Substitutions in a minibinder against an NmrA-like family protein

The site on this NmrA-like family protein from Actinomycetes posed a mixed chemical problem. A binder had to cover aliphatic and aromatic side chains, accommodate charged residues beside them, and offer hydrogen-bonding partners to exposed backbone. The starting design, a 63-residue minibinder, approached it with three helices and an extended segment containing a short strand.

Target sequence: MTLRVPAGDGRISLVSREDAGRCLAILATSAPTGLHHDITGPAALSMDAVADVVTRTSPEPVRYVDVEPRTHVAELANSGADAWWTQAFSTMFASVREQRWDTVSDEVRRITGTAPLSLADVLDSSARV

Starting binder sequence: MSLIEKLFRFFVPPIPIDENPKDYKEQIKEILKSIISVLDDDDDDEKELKDILKGFLKEIENS

All structures and outcomes here were computed, and no affinity was measured. Each step was built on the best design so far and compared with it. Substitutions always refer to the binder, and target residues are marked as such.

1. Against the starting design, F11L+I35L was predicted to make a better binder. In the loop after the first helix, F11 had lain against target L14, V15, S16, S118, L119 and V122; leucine kept only L14, S16 and V122. In the second helix, binder L35 retained the backbone hydrogen bond to target R17 but lost isoleucine's packing there. Thinner contacts did not explain the gain, and neither substitution could be credited alone. Both were carried forward.

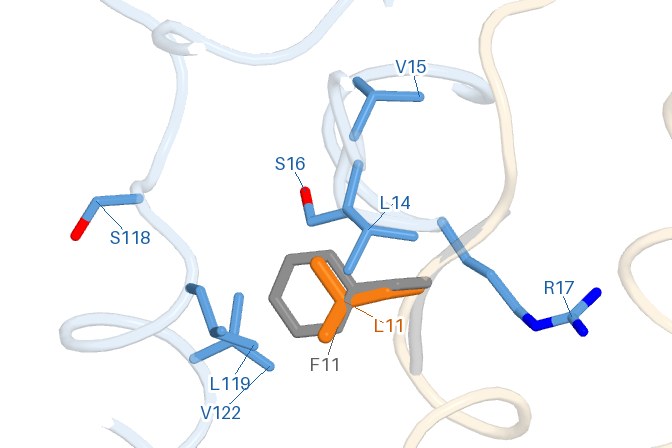
F11L near target L14, S16 and V122, with the old side chain gray, the new one orange and target residues blue. Only one of the repeated predictions is pictured each time, with dashes for its possible hydrogen bonds; the text goes by what most predictions agree on, which may be fewer bonds.

2. Of the best design so far and the L35M+E59Q variant, neither was predicted to bind better. Methionine kept the backbone hydrogen bond to target R17 and restored packing against it. Position 59, in the third helix, only grazed target A25 and T29 whether charged or neutral. Both changes appeared tolerable, but neither was kept.

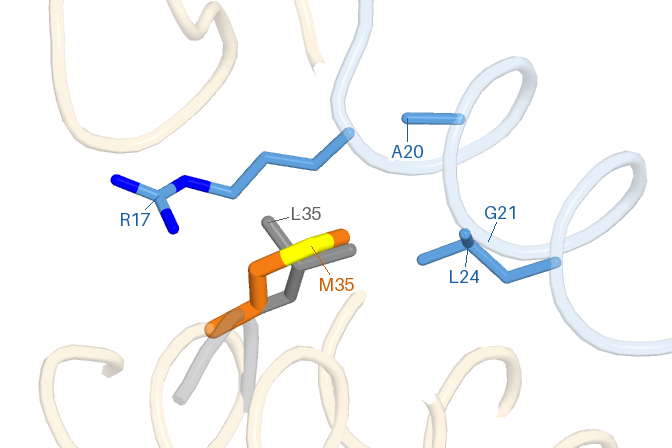
L35M beside target R17, A20, G21 and L24.

3. The next variant, P14M+V38D+D43M, was predicted to destabilize binding. Binder M14, just before the strand, added a backbone hydrogen bond with target S13 and reached target D38 and T103. Binder D38 formed a salt bridge with target R17 but lost valine's contact with target W84, while position 43 stayed clear of the target. Losing proline's rigidity, or placing a charge beside tryptophans, may have outweighed the additions. The variant was dropped.

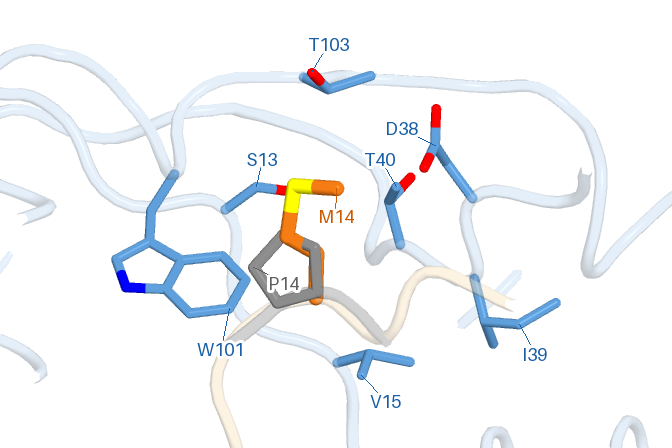
P14M among target S13, D38, T40, W101 and T103.

4. Binding was evaluated for K6H+F10E+I15V, which hurt it in the prediction. At the end of the first helix, E10 kept the backbone pairing with target R17 and the contact with target V122, adding a hydrogen bond to target S126. Binder V15 still paired with target I39 and now packed against it, while H6 lost lysine's faint touch on target V129. A carboxylate may have suited the nonpolar valine less than a phenyl ring did. None was retained.

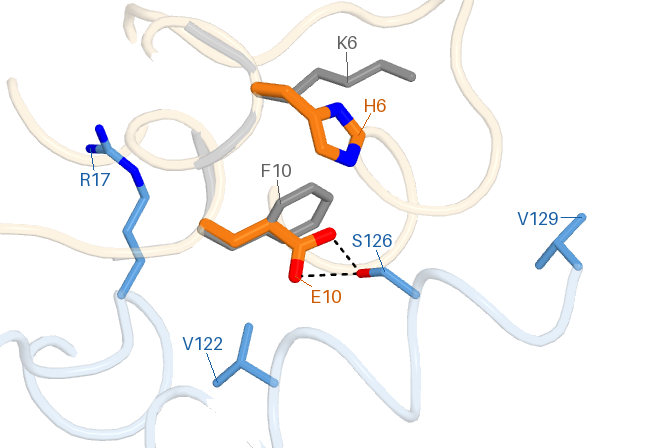
F10E and K6H with target R17, V122, S126 and V129.

5. Computed against the best design so far, L32A+I52R+F56L came out negative for binding. In the third helix, R52 added a salt bridge with target E18, and L56 still covered target G21, R22 and A25. Position 32 remained marginal, but binder I17 lost its packing on target L24 and L27. Smaller side chains at 32 and 56 may have altered how the binder sat on this helix. The set was discarded.

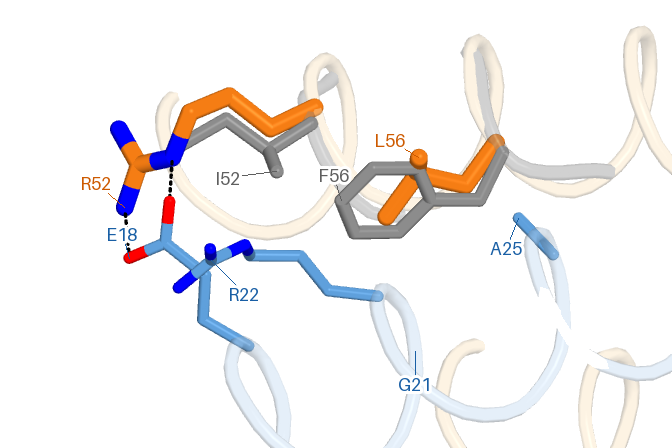
F56L and I52R facing target E18, G21, R22 and A25.

6. Against the best design so far, I4A+F8A+E19Q was expected to leave binding about unchanged. In the first helix, A4 lost target L3 and F93 but kept F89. Binder A8 gave up target L14 and M92, touched W85 and F89, and preserved its backbone hydrogen bond to R17. Just past the strand, Q19 maintained hydrogen bonds with target T33 and L35, lost one to G34, and added others to L27 and H37. An amide apparently could stand in for the carboxylate. The variant was not adopted.

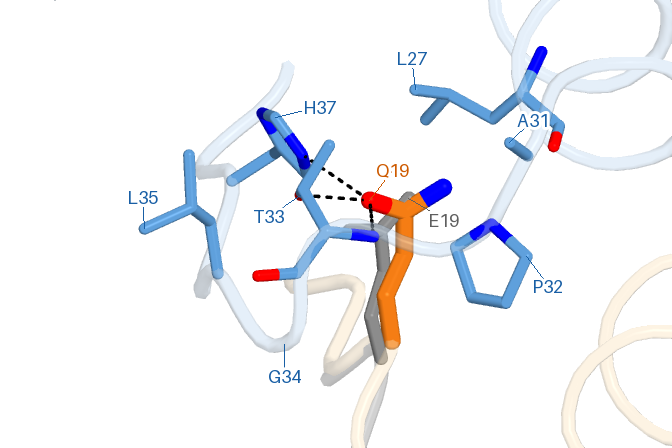
E19Q beside target L27, T33, G34, L35 and H37.

7. Between the best design so far and L11Y+I17V, the predicted better binder was the existing design. Tyrosine recovered the original phenylalanine's contacts and hydrogen-bonded to the backbone of target S118 and L119. In the strand, V17 kept its pairing with target H37 but traded packing on target L24 for I39. Together with step 1, this suggested that an aromatic ring at 11 offered no advantage, although the shorter V17 could have caused the loss.

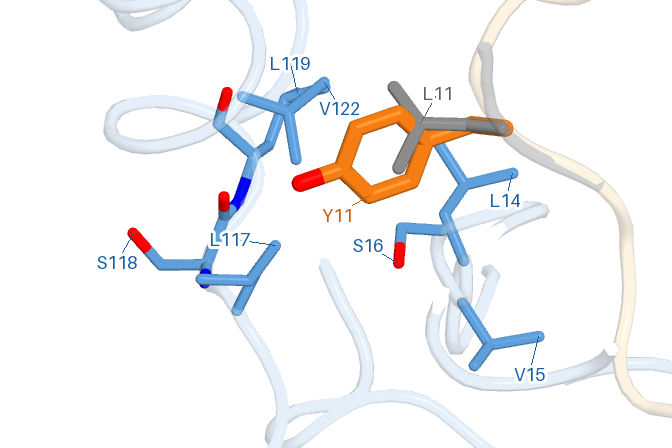
L11Y among target L14, V15, S16, S118, L119 and V122.

8. For F10Y+D18Y+L53E, the computed verdict was strongly destabilizing for binding. Binder Y10 added contact with target S126, and Y18, in the strand, packed on target H36 where aspartate had only brushed it. In the third helix, E53 replaced leucine's packing on target R17 with a salt bridge, and binder L49 also lost its contact with that arginine. Stripping nonpolar cover from R17 was a plausible, though unisolated, cause. All three were rejected.

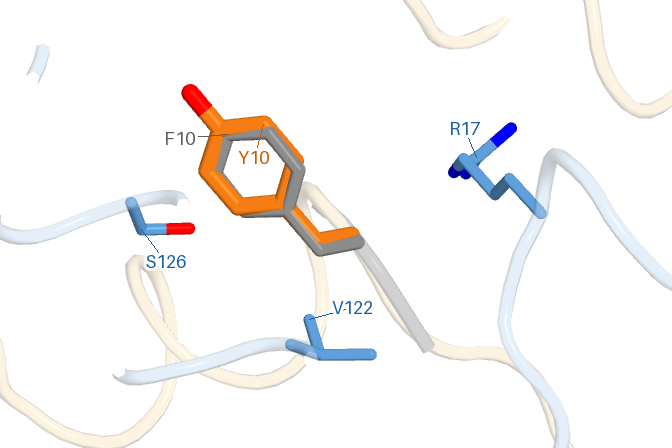
F10Y near target R17, V122 and S126.

9. When E5K+E59A was evaluated, it hurt predicted binding. In the first helix, K5 lay against target W85 and F89 just as glutamate had, while A59 lost a faint touch on target A25. The contacts did not explain the decline, though both substitutions made the binder less negative. Neither was kept.

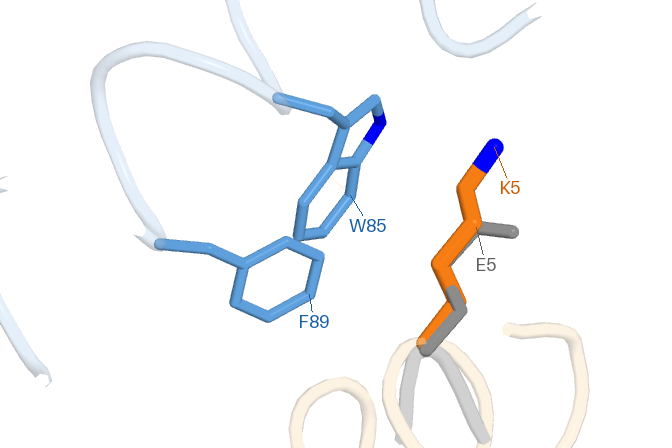
E5K against target W85 and F89.

10. Computing P16G+F56Q against the best design so far gave a negative outcome for binding. Strand position 16 only skimmed target H36, H37 and D38 with either residue. Binder Q56 retained contact with target G21, R22 and A25, but neighboring I52 lost target E18. Glycine may have loosened the strand, and a polar amide may have covered the small target residues less well than a flat ring. The pair was set aside.

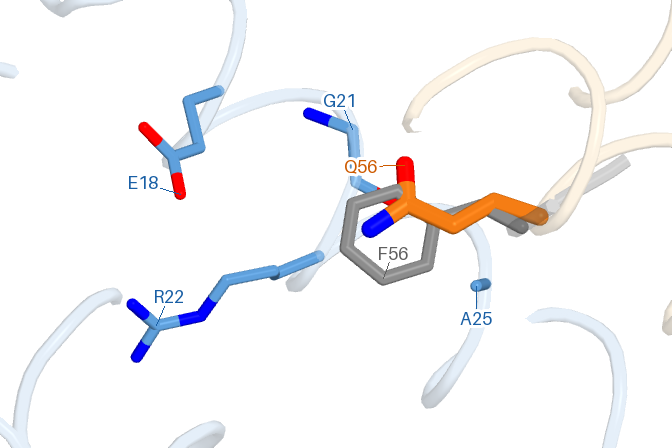
F56Q opposite target E18, G21, R22 and A25.

11. Relative to the best design so far, P14G+K25Y was predicted to make a poorer binder. Glycine gained a backbone hydrogen bond with target S13 but surrendered proline's packing on target S13, T40 and W101. In the second helix, Y25 packed on target A28, which lysine had hardly reached. As in step 3, the new backbone bond seemed a poor exchange for proline, and the variant was dropped.

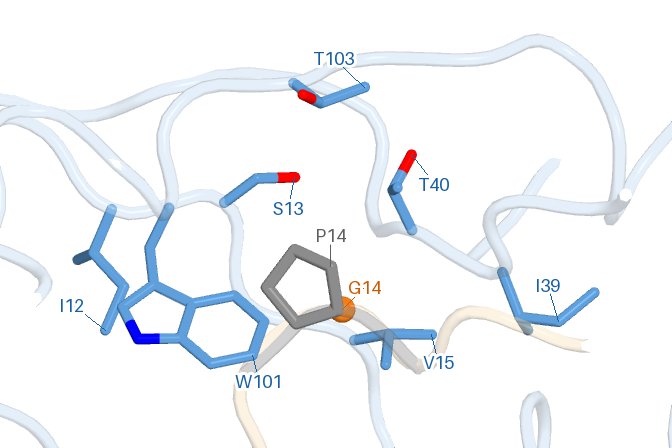
P14G near target S13, T40 and W101.

12. Of the best design so far and D43T+F56W, the modelled better binder was the former. Position 43 again made no lasting contact. Tryptophan kept phenylalanine's partners and reached target E18, but binder I52 lost that residue, F10 lost target V122, and S63 lost target T29. With steps 5 and 10, this suggested that phenylalanine's particular size and shape suited position 56.

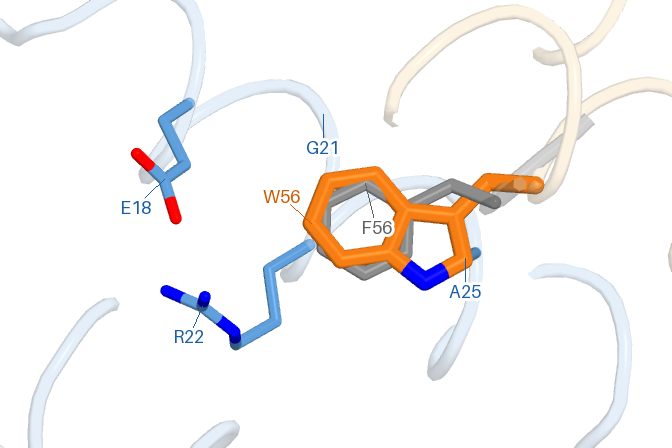
F56W over target E18, G21, R22 and A25.

13. The variant E19L+I28F+L32F was predicted to be severely destabilizing for binding. No reliable bound arrangement emerged, so its contacts were unknown. Leucine could not have made the side-chain hydrogen bonds of binder E19 around target T33 and G34. In the second helix, I28 had rested on target L24, L27 and A28, with L32 nearby, and two phenylalanines might have crowded that surface. The set was discarded.

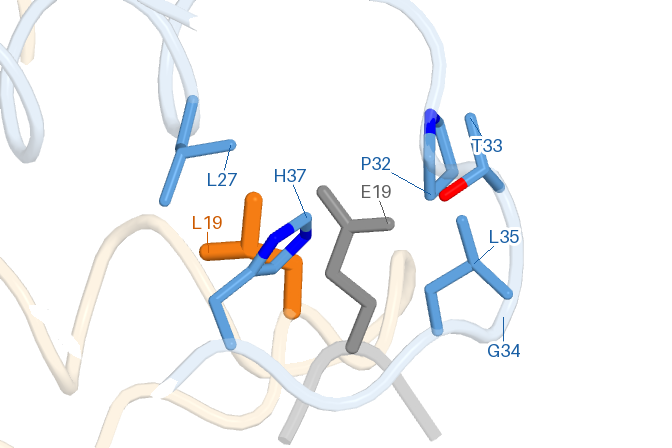
E19L, laid onto the earlier design's pose, beside target T33, G34, L35 and H37.

14. Evaluation of I4Y+I31L indicated that it hurt computed binding. Tyrosine kept isoleucine's contacts with target L3, F89 and F93, added V5 and L76, and hydrogen-bonded to target H72. In the second helix, L31 packed on target L24 as before. These richer contacts did not account for the loss, although burying a bulky, polar-tipped ring may have carried a cost. Neither substitution was retained.

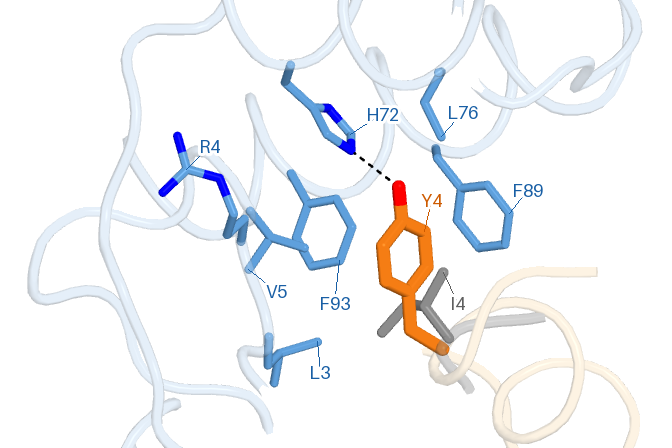
I4Y among target L3, V5, H72, L76, F89 and F93.

15. Computed against the best design so far, F8A+P13R+N20S came out positive for binding. Binder A8 again exchanged target L14 and M92 for W85 while keeping F89, and binder L11 gained target L119. In the loop, R13 packed on target I12, M92 and W101, as proline had, while S20 eased away from target G34. Binder P14 gained target I12, and P16 gained target W101. The segment may have settled more closely, but F8A had also appeared in the neutral step 6, and no substitution was isolated. All three were carried forward.

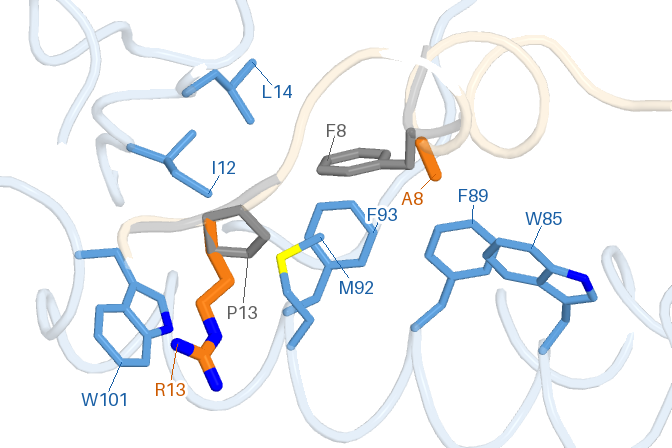
F8A and P13R with target I12, L14, W85, F89, M92 and W101.

16. Against this updated best design, S2N+P14G was predicted to leave a poorer binder. Near the N-terminus, either residue at position 2 only grazed target L76 and S79. Glycine lost proline's packing on target I12, S13, T40 and W101, and binder R13 lost target M92. This again suggested that P14 supplied both a nonpolar surface and a rigid backbone. The pair was not kept.

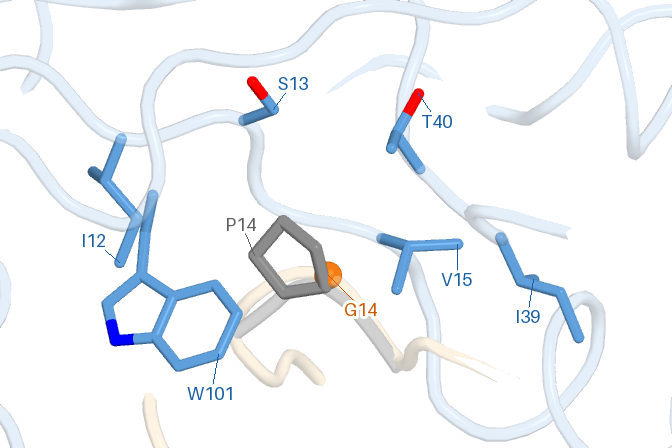
P14G beside target I12, S13, T40 and W101.

The best design overall came from step 15 and carried F8A+P13R+N20S on top of F11L+I35L. It was predicted to bind better than the start, with a confidently modelled interface.

Final binder sequence: MSLIEKLARFLVRPIPIDESPKDYKEQIKEILKSLISVLDDDDDDEKELKDILKGFLKEIENS

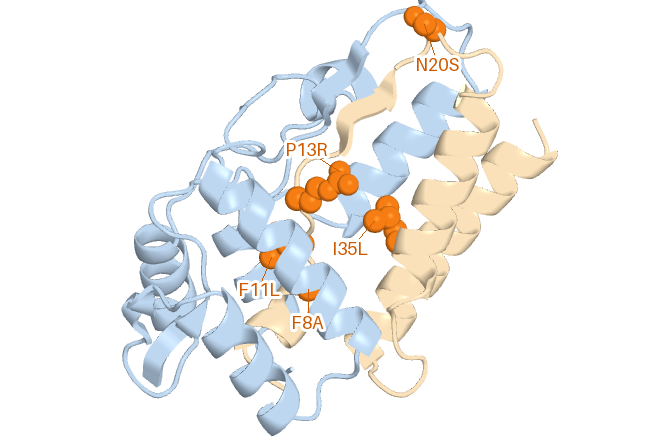
The final complex, with the target pale blue, the binder pale orange and side chains that differ from the start as orange spheres.

The predictions favored an extended segment whose backbone paired with the target: binder V12 with target V15, I15 with I39, and I17 with H37. They favored proline at 14 against target W101, and a hydrogen-bonding side chain at 19, glutamate or perhaps glutamine, for the target loop around T33. Target R17 was best served by backbone hydrogen bonds from binder positions 8 to 10 and 35, with nonpolar cover from V12, L49 and L53. Along the rest of that target helix, the preferred partners were isoleucines at binder positions 17 and 28 and phenylalanine at 56. The best design also placed I4 and a small A8 by target F89, F10 and L11 by target V122, and a long R13 side chain by target W101.

Because substitutions came in groups, these preferences remained inferences. The predictions argued against removing the prolines at 14 or 16, replacing F56, adding aromatic bulk at 4, 11 or 28, and trading nonpolar side chains for salt bridges, since every variant that did so fared worse.